Student: How does an antibody grip a site where acidic and basic side chains are interspersed with exposed hydrophobic ones?

Tutor: It has to cover the greasy patches while giving any charge it buries a partner. Our target is a DUF504 domain-containing protein from Candidatus Thermoplasmatota. All structures and outcomes here come from computation, with nothing measured experimentally.

Student: The target sequence is: MVFPREVLNELRWHPTRSLDKAEITYEHRGAPGDVQVISGSEIVELGRSFFGTEESKIPYHRIRKIRLLGEKGETDKIWEFSP

The starting Fv, numbered sequentially along each chain, is: VH: EVQLVESGGSVVQPGRALRLSCAASGITFSINNMYWVRQAPGKGLEWLGYIFGRSGRTYYADSVKGRFTISRDNSKNTLYLQMNSLRIEDTAVYYCAKEEDDEELSPGNDDVWGQGTTVTVSS VL: QSVLTQPRSVSGSPGQSVTISCTGTSSDVGDIDFVSWYQQHPGKAPKFMIYDDNRRASGVPDRFSGSKSGNTASLIISGLQAEDEADYYCSSLDSNNTDVFGGGTQLTVL

A model of the two together, with the target as the first chain:
């Protein structure tokens, strides 16, 4: 079983992958479709139970999908998470 | 042993400013995420704000946003809470705490709290 | 007025189990997320007990456990001991990513 924090942390430290090439989709009430999509480059820091952006802390529990982009912008890998 | 010691609490009049300090020992301070919590007399706990260790990025409760500022001085292993425009409602015991370091999984790397410092805002 | 509702008090006898609940109560809070639990004895600083809904902090006895179902989190204390008599607070991030504490629950061990 893989948790969202473990995926983000692996991408941050991976020798050939980069968090900057990840797209993170998380639940966000009030946004269109009740989700928000951000680039991994918007992540300031990973905390215990949440990651930080310039605006807020986002609980890992709200992450529904992480999409890793390849060198040419194609999808390299997708992780999906249930509530 | 991890220790956090708050200081700087005093009795002040409304509208004044006060800076609290939180001295840390027994941790790699520069990477630890930290936060402030207060407790008014006879009341529950209230989150005030949070600071990431590496980036220094801060987040605040709406009740104190714009009035309180969290900062850190890694050379002194000290976390600060600058409180401006103090109100009677800010009367409380103020605690600092550190969050576990997600890069280290070991005994004693859990959240640790200081013993608190008391701020009384009285006219 | 906490947006996380806890019972004001619960009680149990030594050796019994008790459950302390924590429920999100407003439309702005909606769902609770990544619940933590803190223990506070009179005159003392809070002690970190449970995080991420059900994970025990280091050194916390196995008789303390946490769970979450829907918008309600629970702290379960089995095998009650006299030293468990304390105030207990839940904490979460609300739907606006604002940190919140519950109002606290006083546990009495009879």
């Amino acid at each position: 079983m893989v948790f969202p924090r473990e995926v983000l942390n692996e991408l941050r430290w991976h020798p050939t992958r980069s968090l900057d090439k990840a797209e993170i989709t998380y639940e966000h009430r009030g946004a269109p479709g009740d989700v928000q999509v951000i680039s991994g480059s918007e992540i300031v820091e990973l905390g215990r139970s949440f990651f930080g952006t310039e605006e807020s802390k986002i609980p890992y529990h709200r992450i529904r999908k992480i999409r890793l982009l390849g060198e040419k912008g194609e999808t390299d890998k997708i992780w999906e998470f249930s509530p | 042993e991890v220790q956090l010691v708050e200081s700087g609490g005093s009795v002040v009049q409304p509208g004044r400013a006060l800076r609290l300090s939180c001295a840390a020992s027994g941790i790699t301070f520069s990477i630890n995420n930290m936060y402030w919590v207060r407790q008014a007399p006879g009341k529950g706990l209230e989150w005030l704000g949070y600071i990431f260790g590496r980036s220094g990025r801060t987040y605040y409760a709406d009740s104190v946003k714009g009035r309180f500022t969290i900062s850190r001085d890694n050379s002194k292993n000290t976390l600060y809470l600058q409180m401006n425009s103090l109100r009677i409602e800010d009367t409380a015991v103020y605690y600092c705490a550190k969050e576990e370091d997600d890069e280290e999984l070991s005994p004693g790397n859990d959240d640790v709290w200081g013993q608190g410092t008391t701020v009384t805002v009285s006219s | 007025q906490s947006v996380l509702t806890q019972p004001r008090s619960v009680s149990g006898s030594p050796g019994q189990s008790v459950t302390i609940s924590c429920t999100g109560t407003s439309s702005d809070v909606g769902d609770i997320d990544f619940v933590s639990w803190y223990q506070q004895h009179p005159g003392k600083a809070p002690k970190f007990m449970i995080y991420d809904d059900n994970r025990r902090a280091s050194g916390v006895p196995d008789r303390f456990s946490g769970s979450k179902s829907g918008n309600t989190a629970s702290l379960i204390i089995s095998g009650l001991q006299a030293e468990d008599e304390a105030d207990y607070y839940c904490s979460s991030l609300d739907s606006n990513n604002t940190d919140v504490f519950g109002g606290g629950t006083q546990l009495t061990v009879l």

What does heavy F52Y do?

Tutor: Predicted affinity falls sharply. In CDR-H2, heavy F52 rests against target E45, F50 and G52. An added hydroxyl may not fit there, but the mutant's pose is too uncertain to tell.

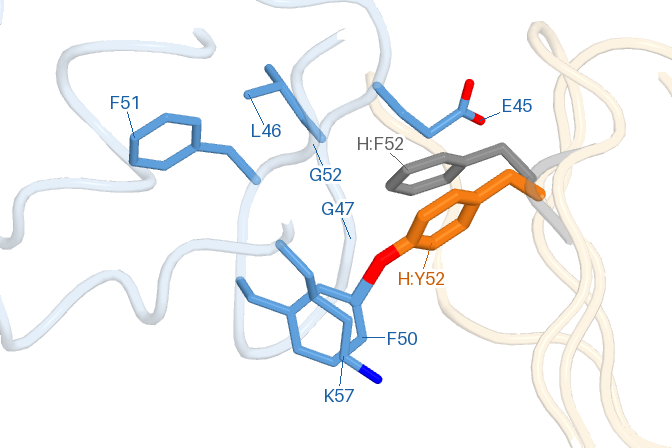
Heavy F52Y near target E45, F50 and G52, with the old side chain gray, the new one orange and target residues blue. These views use one predicted model apiece and draw its polar contacts as dashes; the text counts only contacts that most of the models share.

Student: And heavy Y59Q?

Tutor: That is a large predicted loss, with no reliable pose. Heavy Y59, also in CDR-H2, hydrogen-bonds to the target's T53 backbone and lies along E55, S56 and K57. Glutamine probably cannot replace that broad ring.

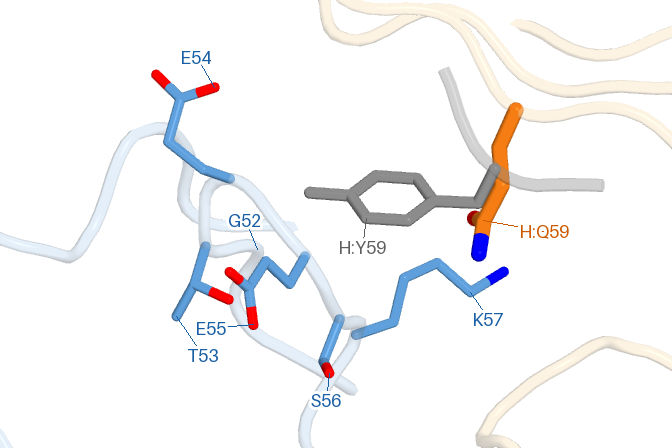
Heavy Y59Q beside target T53, E55, S56 and K57.

Student: What about heavy E100L with light N97D?

Tutor: The pair is predicted to destabilize the complex. Heavy position 100 in CDR-H3 still touches target R48. Light N97 in CDR-L3 hydrogen-bonds to target R62 and the K57 backbone; aspartate makes a salt bridge with R62 but abandons K57. That trade may be costly, though either mutation could be responsible.

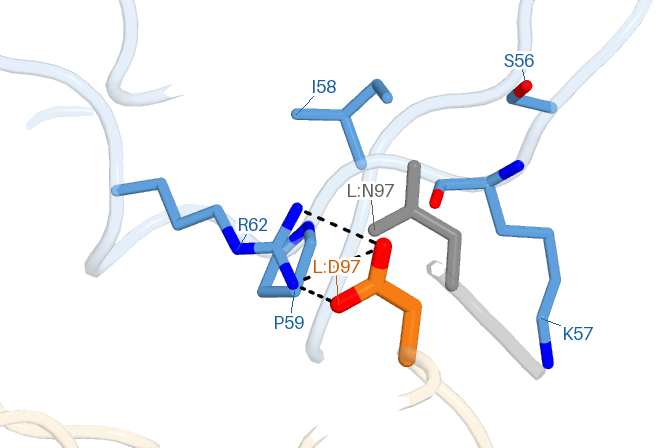
Light N97D near target K57 and R62.

Student: Heavy R54Y with light N97G?

Tutor: Predicted affinity falls. The CDR-H2 tyrosine keeps the contacts with target E45 and removes a positive charge near target R12. But glycine loses the asparagine's hydrogen bonds and only grazes target K57, which may outweigh any relief.

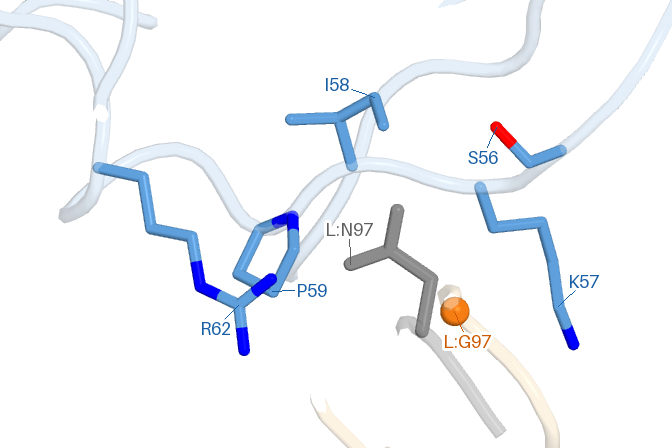
Light N97G near target K57 and R62.

Student: Heavy Y50K with heavy R57I?

Tutor: A steep predicted loss, and the pose is uncertain. In CDR-H2, heavy Y50 covers target F50 and K57, while heavy R57 leans on target V44 and E54. The pair plausibly brings like charges together at one spot and removes an attraction at the other.

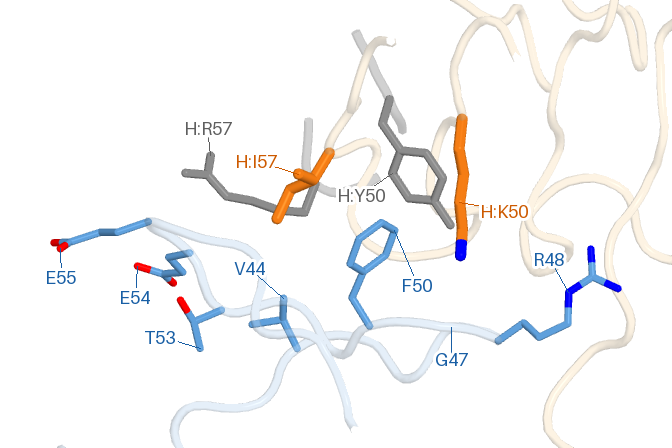
Heavy Y50K and R57I with target V44, F50 and E54.

Student: What about heavy R57K alone?

Tutor: Predicted affinity rises. Lysine keeps the packing on target V44 and E54, adding a salt bridge to E54 and a hydrogen bond to its backbone. The charge is unchanged, so better placement is the likely reason. This design becomes the incumbent.

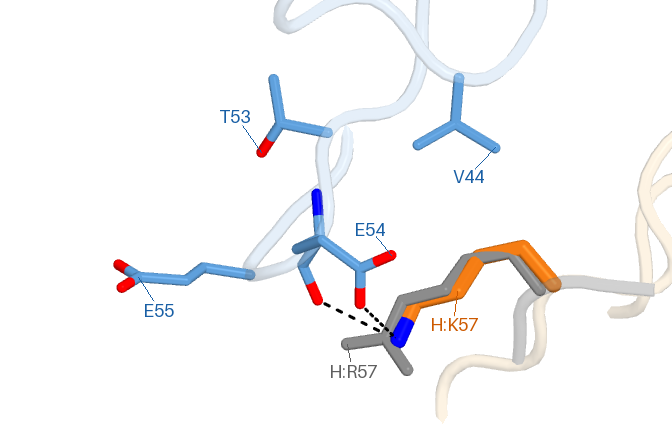
Heavy R57K beside target V44 and E54.

Student: Light Y51E with light L93I?

Tutor: Together they are predicted to stabilize the complex, and both carry forward. The framework tyrosine merely lies against target R48, whereas glutamate forms a salt bridge with it and hydrogen-bonds to target S49. In CDR-L3, the incumbent's leucine touches target P59, while isoleucine also reaches F50 and K57. Either could help, even though heavy E99 loses its bridge to target R48.

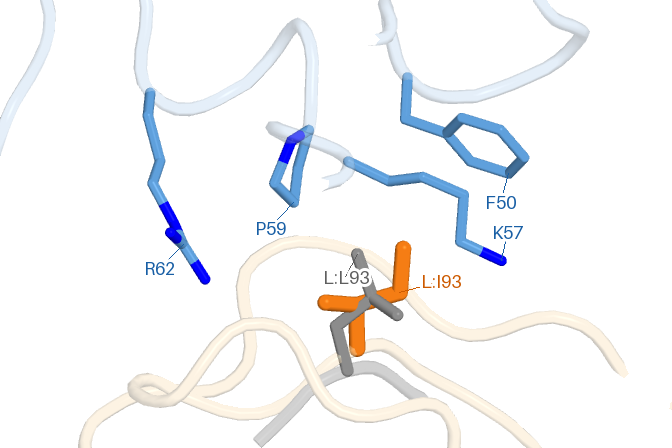
Light L93I against target F50, K57 and P59.

Student: Heavy Y59R with light D33N?

Tutor: Predicted affinity drops steeply, leaving no trustworthy pose. The tyrosine ring goes, as does the charge that lets light D33 in CDR-L1 pair with target R62. Either could matter.

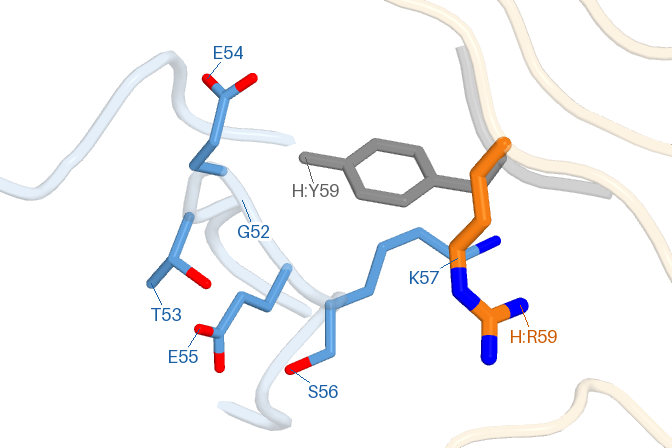
Heavy Y59R near target T53 and K57, with the variant laid onto the earlier design's pose.

Student: Heavy S55A with light D33E?

Tutor: This is strongly destabilizing in the prediction. Alanine in CDR-H2 keeps the backbone hydrogen bond to target E45 but loses the hydroxyl's. Glutamate leaves target P59 and R62 for H61, suggesting that charge alone does not secure the bridge.

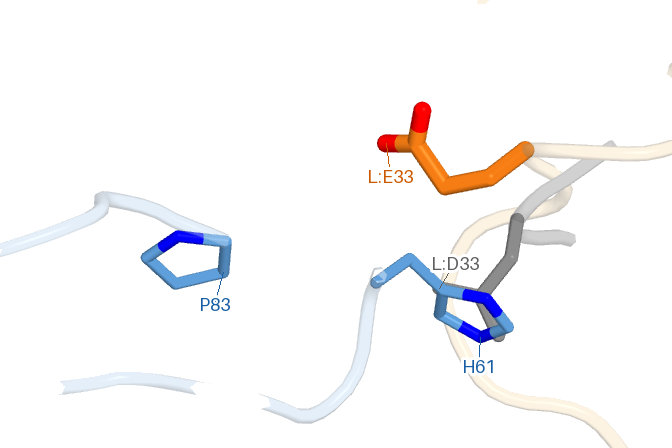
Light D33E near target H61 and P83, with the old binder laid onto the new pose.

Student: Heavy Y50W with light D33R?

Tutor: The predicted loss is large. Tryptophan keeps target F50 but loses K57. Arginine turns from target P59 and R62 toward E27, H61 and P83, and light F34 slips off target S49 and P59. A new salt bridge to target E27 apparently cannot compensate.

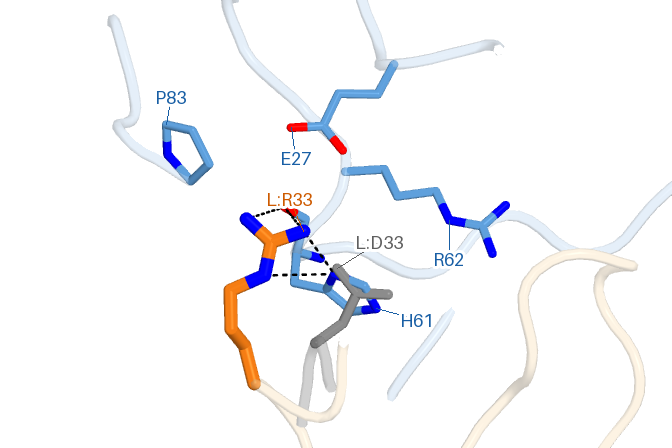
Light D33R among target E27, H61, R62 and P83, with the old binder laid onto the new pose.

Student: Heavy R54K with light I93P?

Tutor: Predicted affinity falls a long way. Lysine preserves the contacts with target E45 but sits near the like-charged R12. Proline retains target P59, losing F50 and K57, and may also distort CDR-L3.

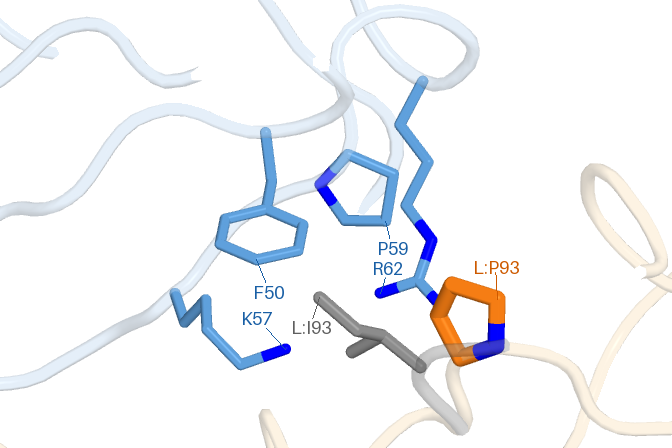
Light I93P near target F50, K57 and P59.

Student: Heavy Y59P?

Tutor: It is predicted to destabilize the complex greatly. Proline only brushes target K57 and loses the hydrogen bond to T53. Heavy K57 also loses its bond to the target's E54 backbone, so the tyrosine may support its neighbors.

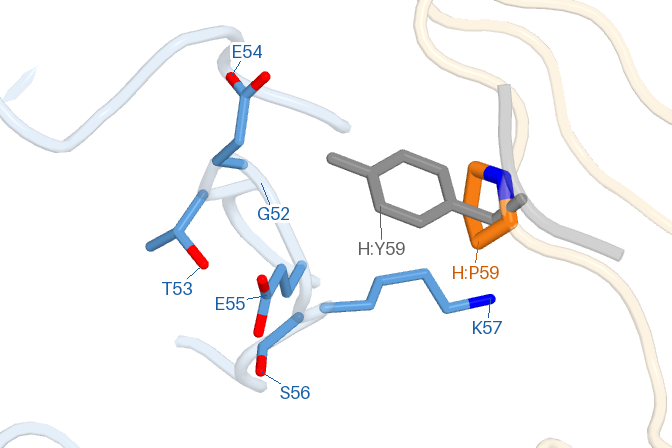
Heavy Y59P near target T53, E54 and K57.

Student: Heavy G108P?

Tutor: Predicted affinity is essentially unchanged, and the incumbent stays. Neither residue at this CDR-H3 position has a lasting target contact, which may explain the tolerance despite some packing lost elsewhere.

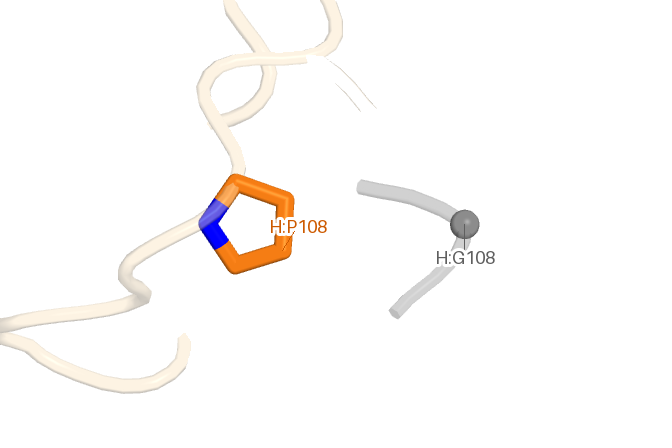
Heavy G108P, with the old binder laid onto the new pose and no target residue close enough to draw.

Student: Heavy G56Y with light I93T?

Tutor: They bring a major predicted loss. The CDR-H2 glycine skims target E45, but tyrosine finds no stable partner. The smaller, polar threonine gives up target F50 and K57, and light D33 loses its bridge to target R62.

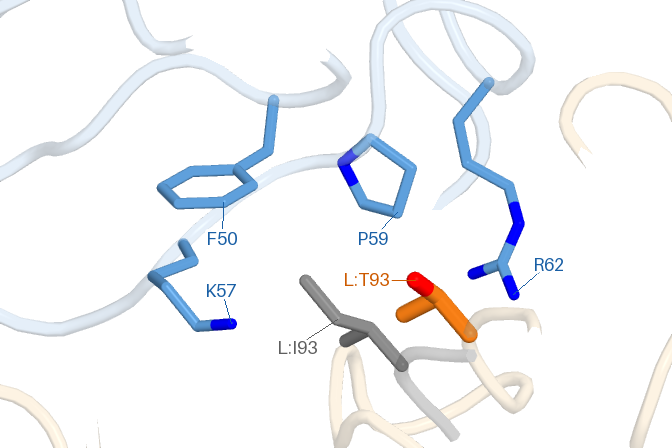
Light I93T near target F50, K57 and P59.

Student: Light D52G?

Tutor: Predicted affinity falls. This CDR-L2 aspartate hydrogen-bonds to target H61, which glycine does not. Light D33 also shifts from target P59 and R62 to H61, so light D52 may help position it.

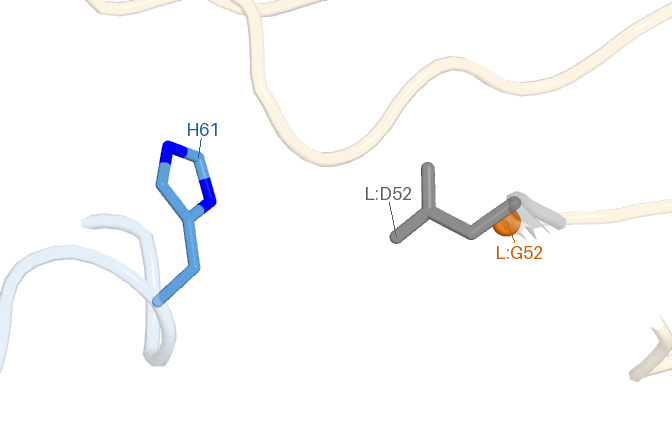
Light D52G beside target H61.

Student: Heavy F52L with light D33N?

Tutor: The complex is predicted to be much less stable. Leucine keeps target E45 and F50 but misses G52, which the flat ring covers. Asparagine moves to target H61, forfeiting the R62 bridge. Both probably contribute.

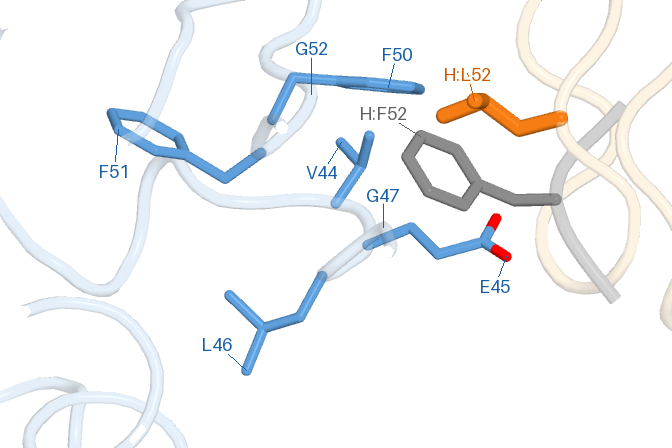
Heavy F52L near target E45, F50 and G52.

Student: Heavy Y59G with light F34L?

Tutor: Predicted affinity plunges. Glycine keeps none of the tyrosine's contacts. In CDR-L1, leucine holds target S49 and H61 but loses P59. Removing both rings likely leaves too much surface uncovered.

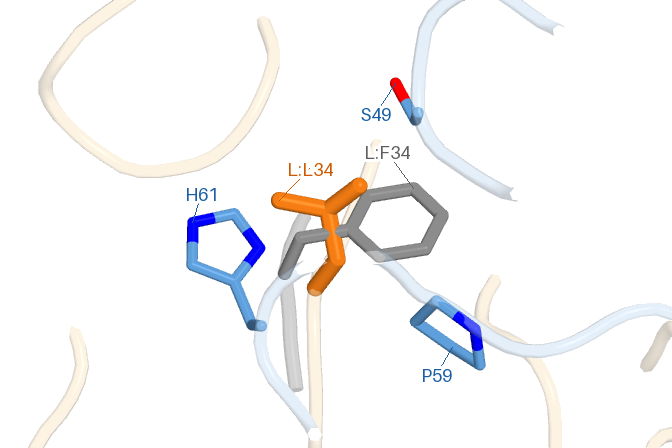
Light F34L near target S49, P59 and H61.

Student: Heavy D102I with light D99S?

Tutor: A predicted gain, making this the incumbent. In CDR-H3, isoleucine exchanges a salt bridge with target R12 for packing on R5 and L46. In CDR-L3, serine replaces a salt bridge to target K57 with a hydrogen bond. Hydrophobic burial and a smaller cost of shedding water might explain it, but neither mutation appears alone.

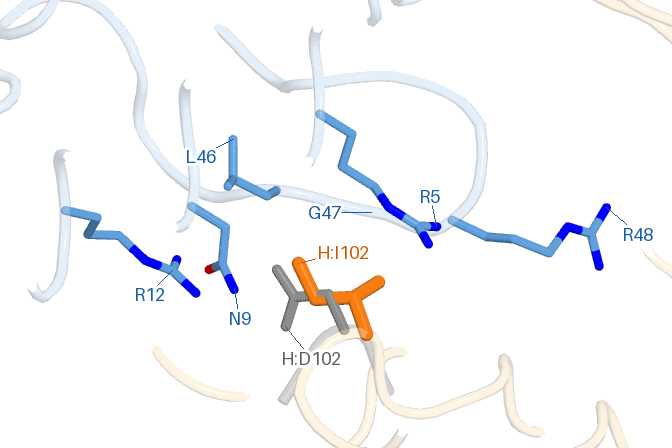
Heavy D102I among target R5, R12 and L46.

Student: Which design is best overall?

Tutor: That one, combining heavy R57K and D102I with light Y51E, L93I and D99S. Its predicted affinity is far above the start's, and its modelled interface is confident.

Its sequence is: VH: EVQLVESGGSVVQPGRALRLSCAASGITFSINNMYWVRQAPGKGLEWLGYIFGRSGKTYYADSVKGRFTISRDNSKNTLYLQMNSLRIEDTAVYYCAKEEDIEELSPGNDDVWGQGTTVTVSS VL: QSVLTQPRSVSGSPGQSVTISCTGTSSDVGDIDFVSWYQQHPGKAPKFMIEDDNRRASGVPDRFSGSKSGNTASLIISGLQAEDEADYYCSSIDSNNTSVFGGGTQLTVL

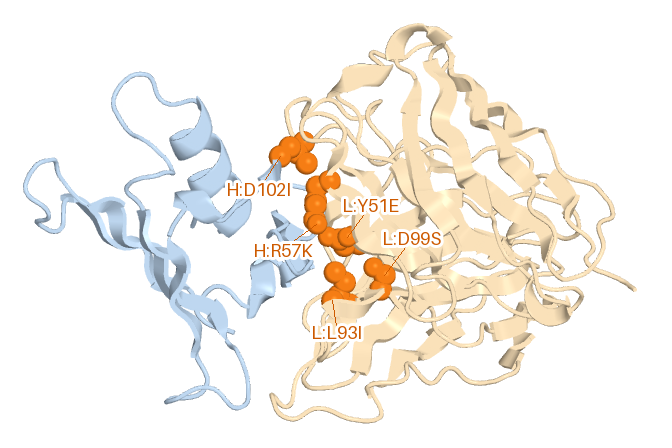
The final complex, with the target pale blue, the binder pale orange and side chains that differ from the start as orange spheres.

Student: So what does this target want from a binder?

Tutor: The predictions favor close packing over the target's strand residues F50, G52, K57 and P59. Single mutations support keeping heavy F52 and Y59; paired ones suggest heavy Y50, light F34 and light I93 too. Heavy I102 extends the cover to target L46.

Around that patch, they favor well-placed polar groups: heavy K57 for target E54 and light D52 for target H61. With less certainty, they favor light E51 for target R48, light D33 and N97 for target R62, heavy S55 for target E45, and light S99 for target K57.

They argue against replacing the contacting rings, putting proline or threonine at light 93, or changing the length or charge of light D33. Nor do they reward salt bridges as such: the best design gives some up for packing and neutral hydrogen bonding.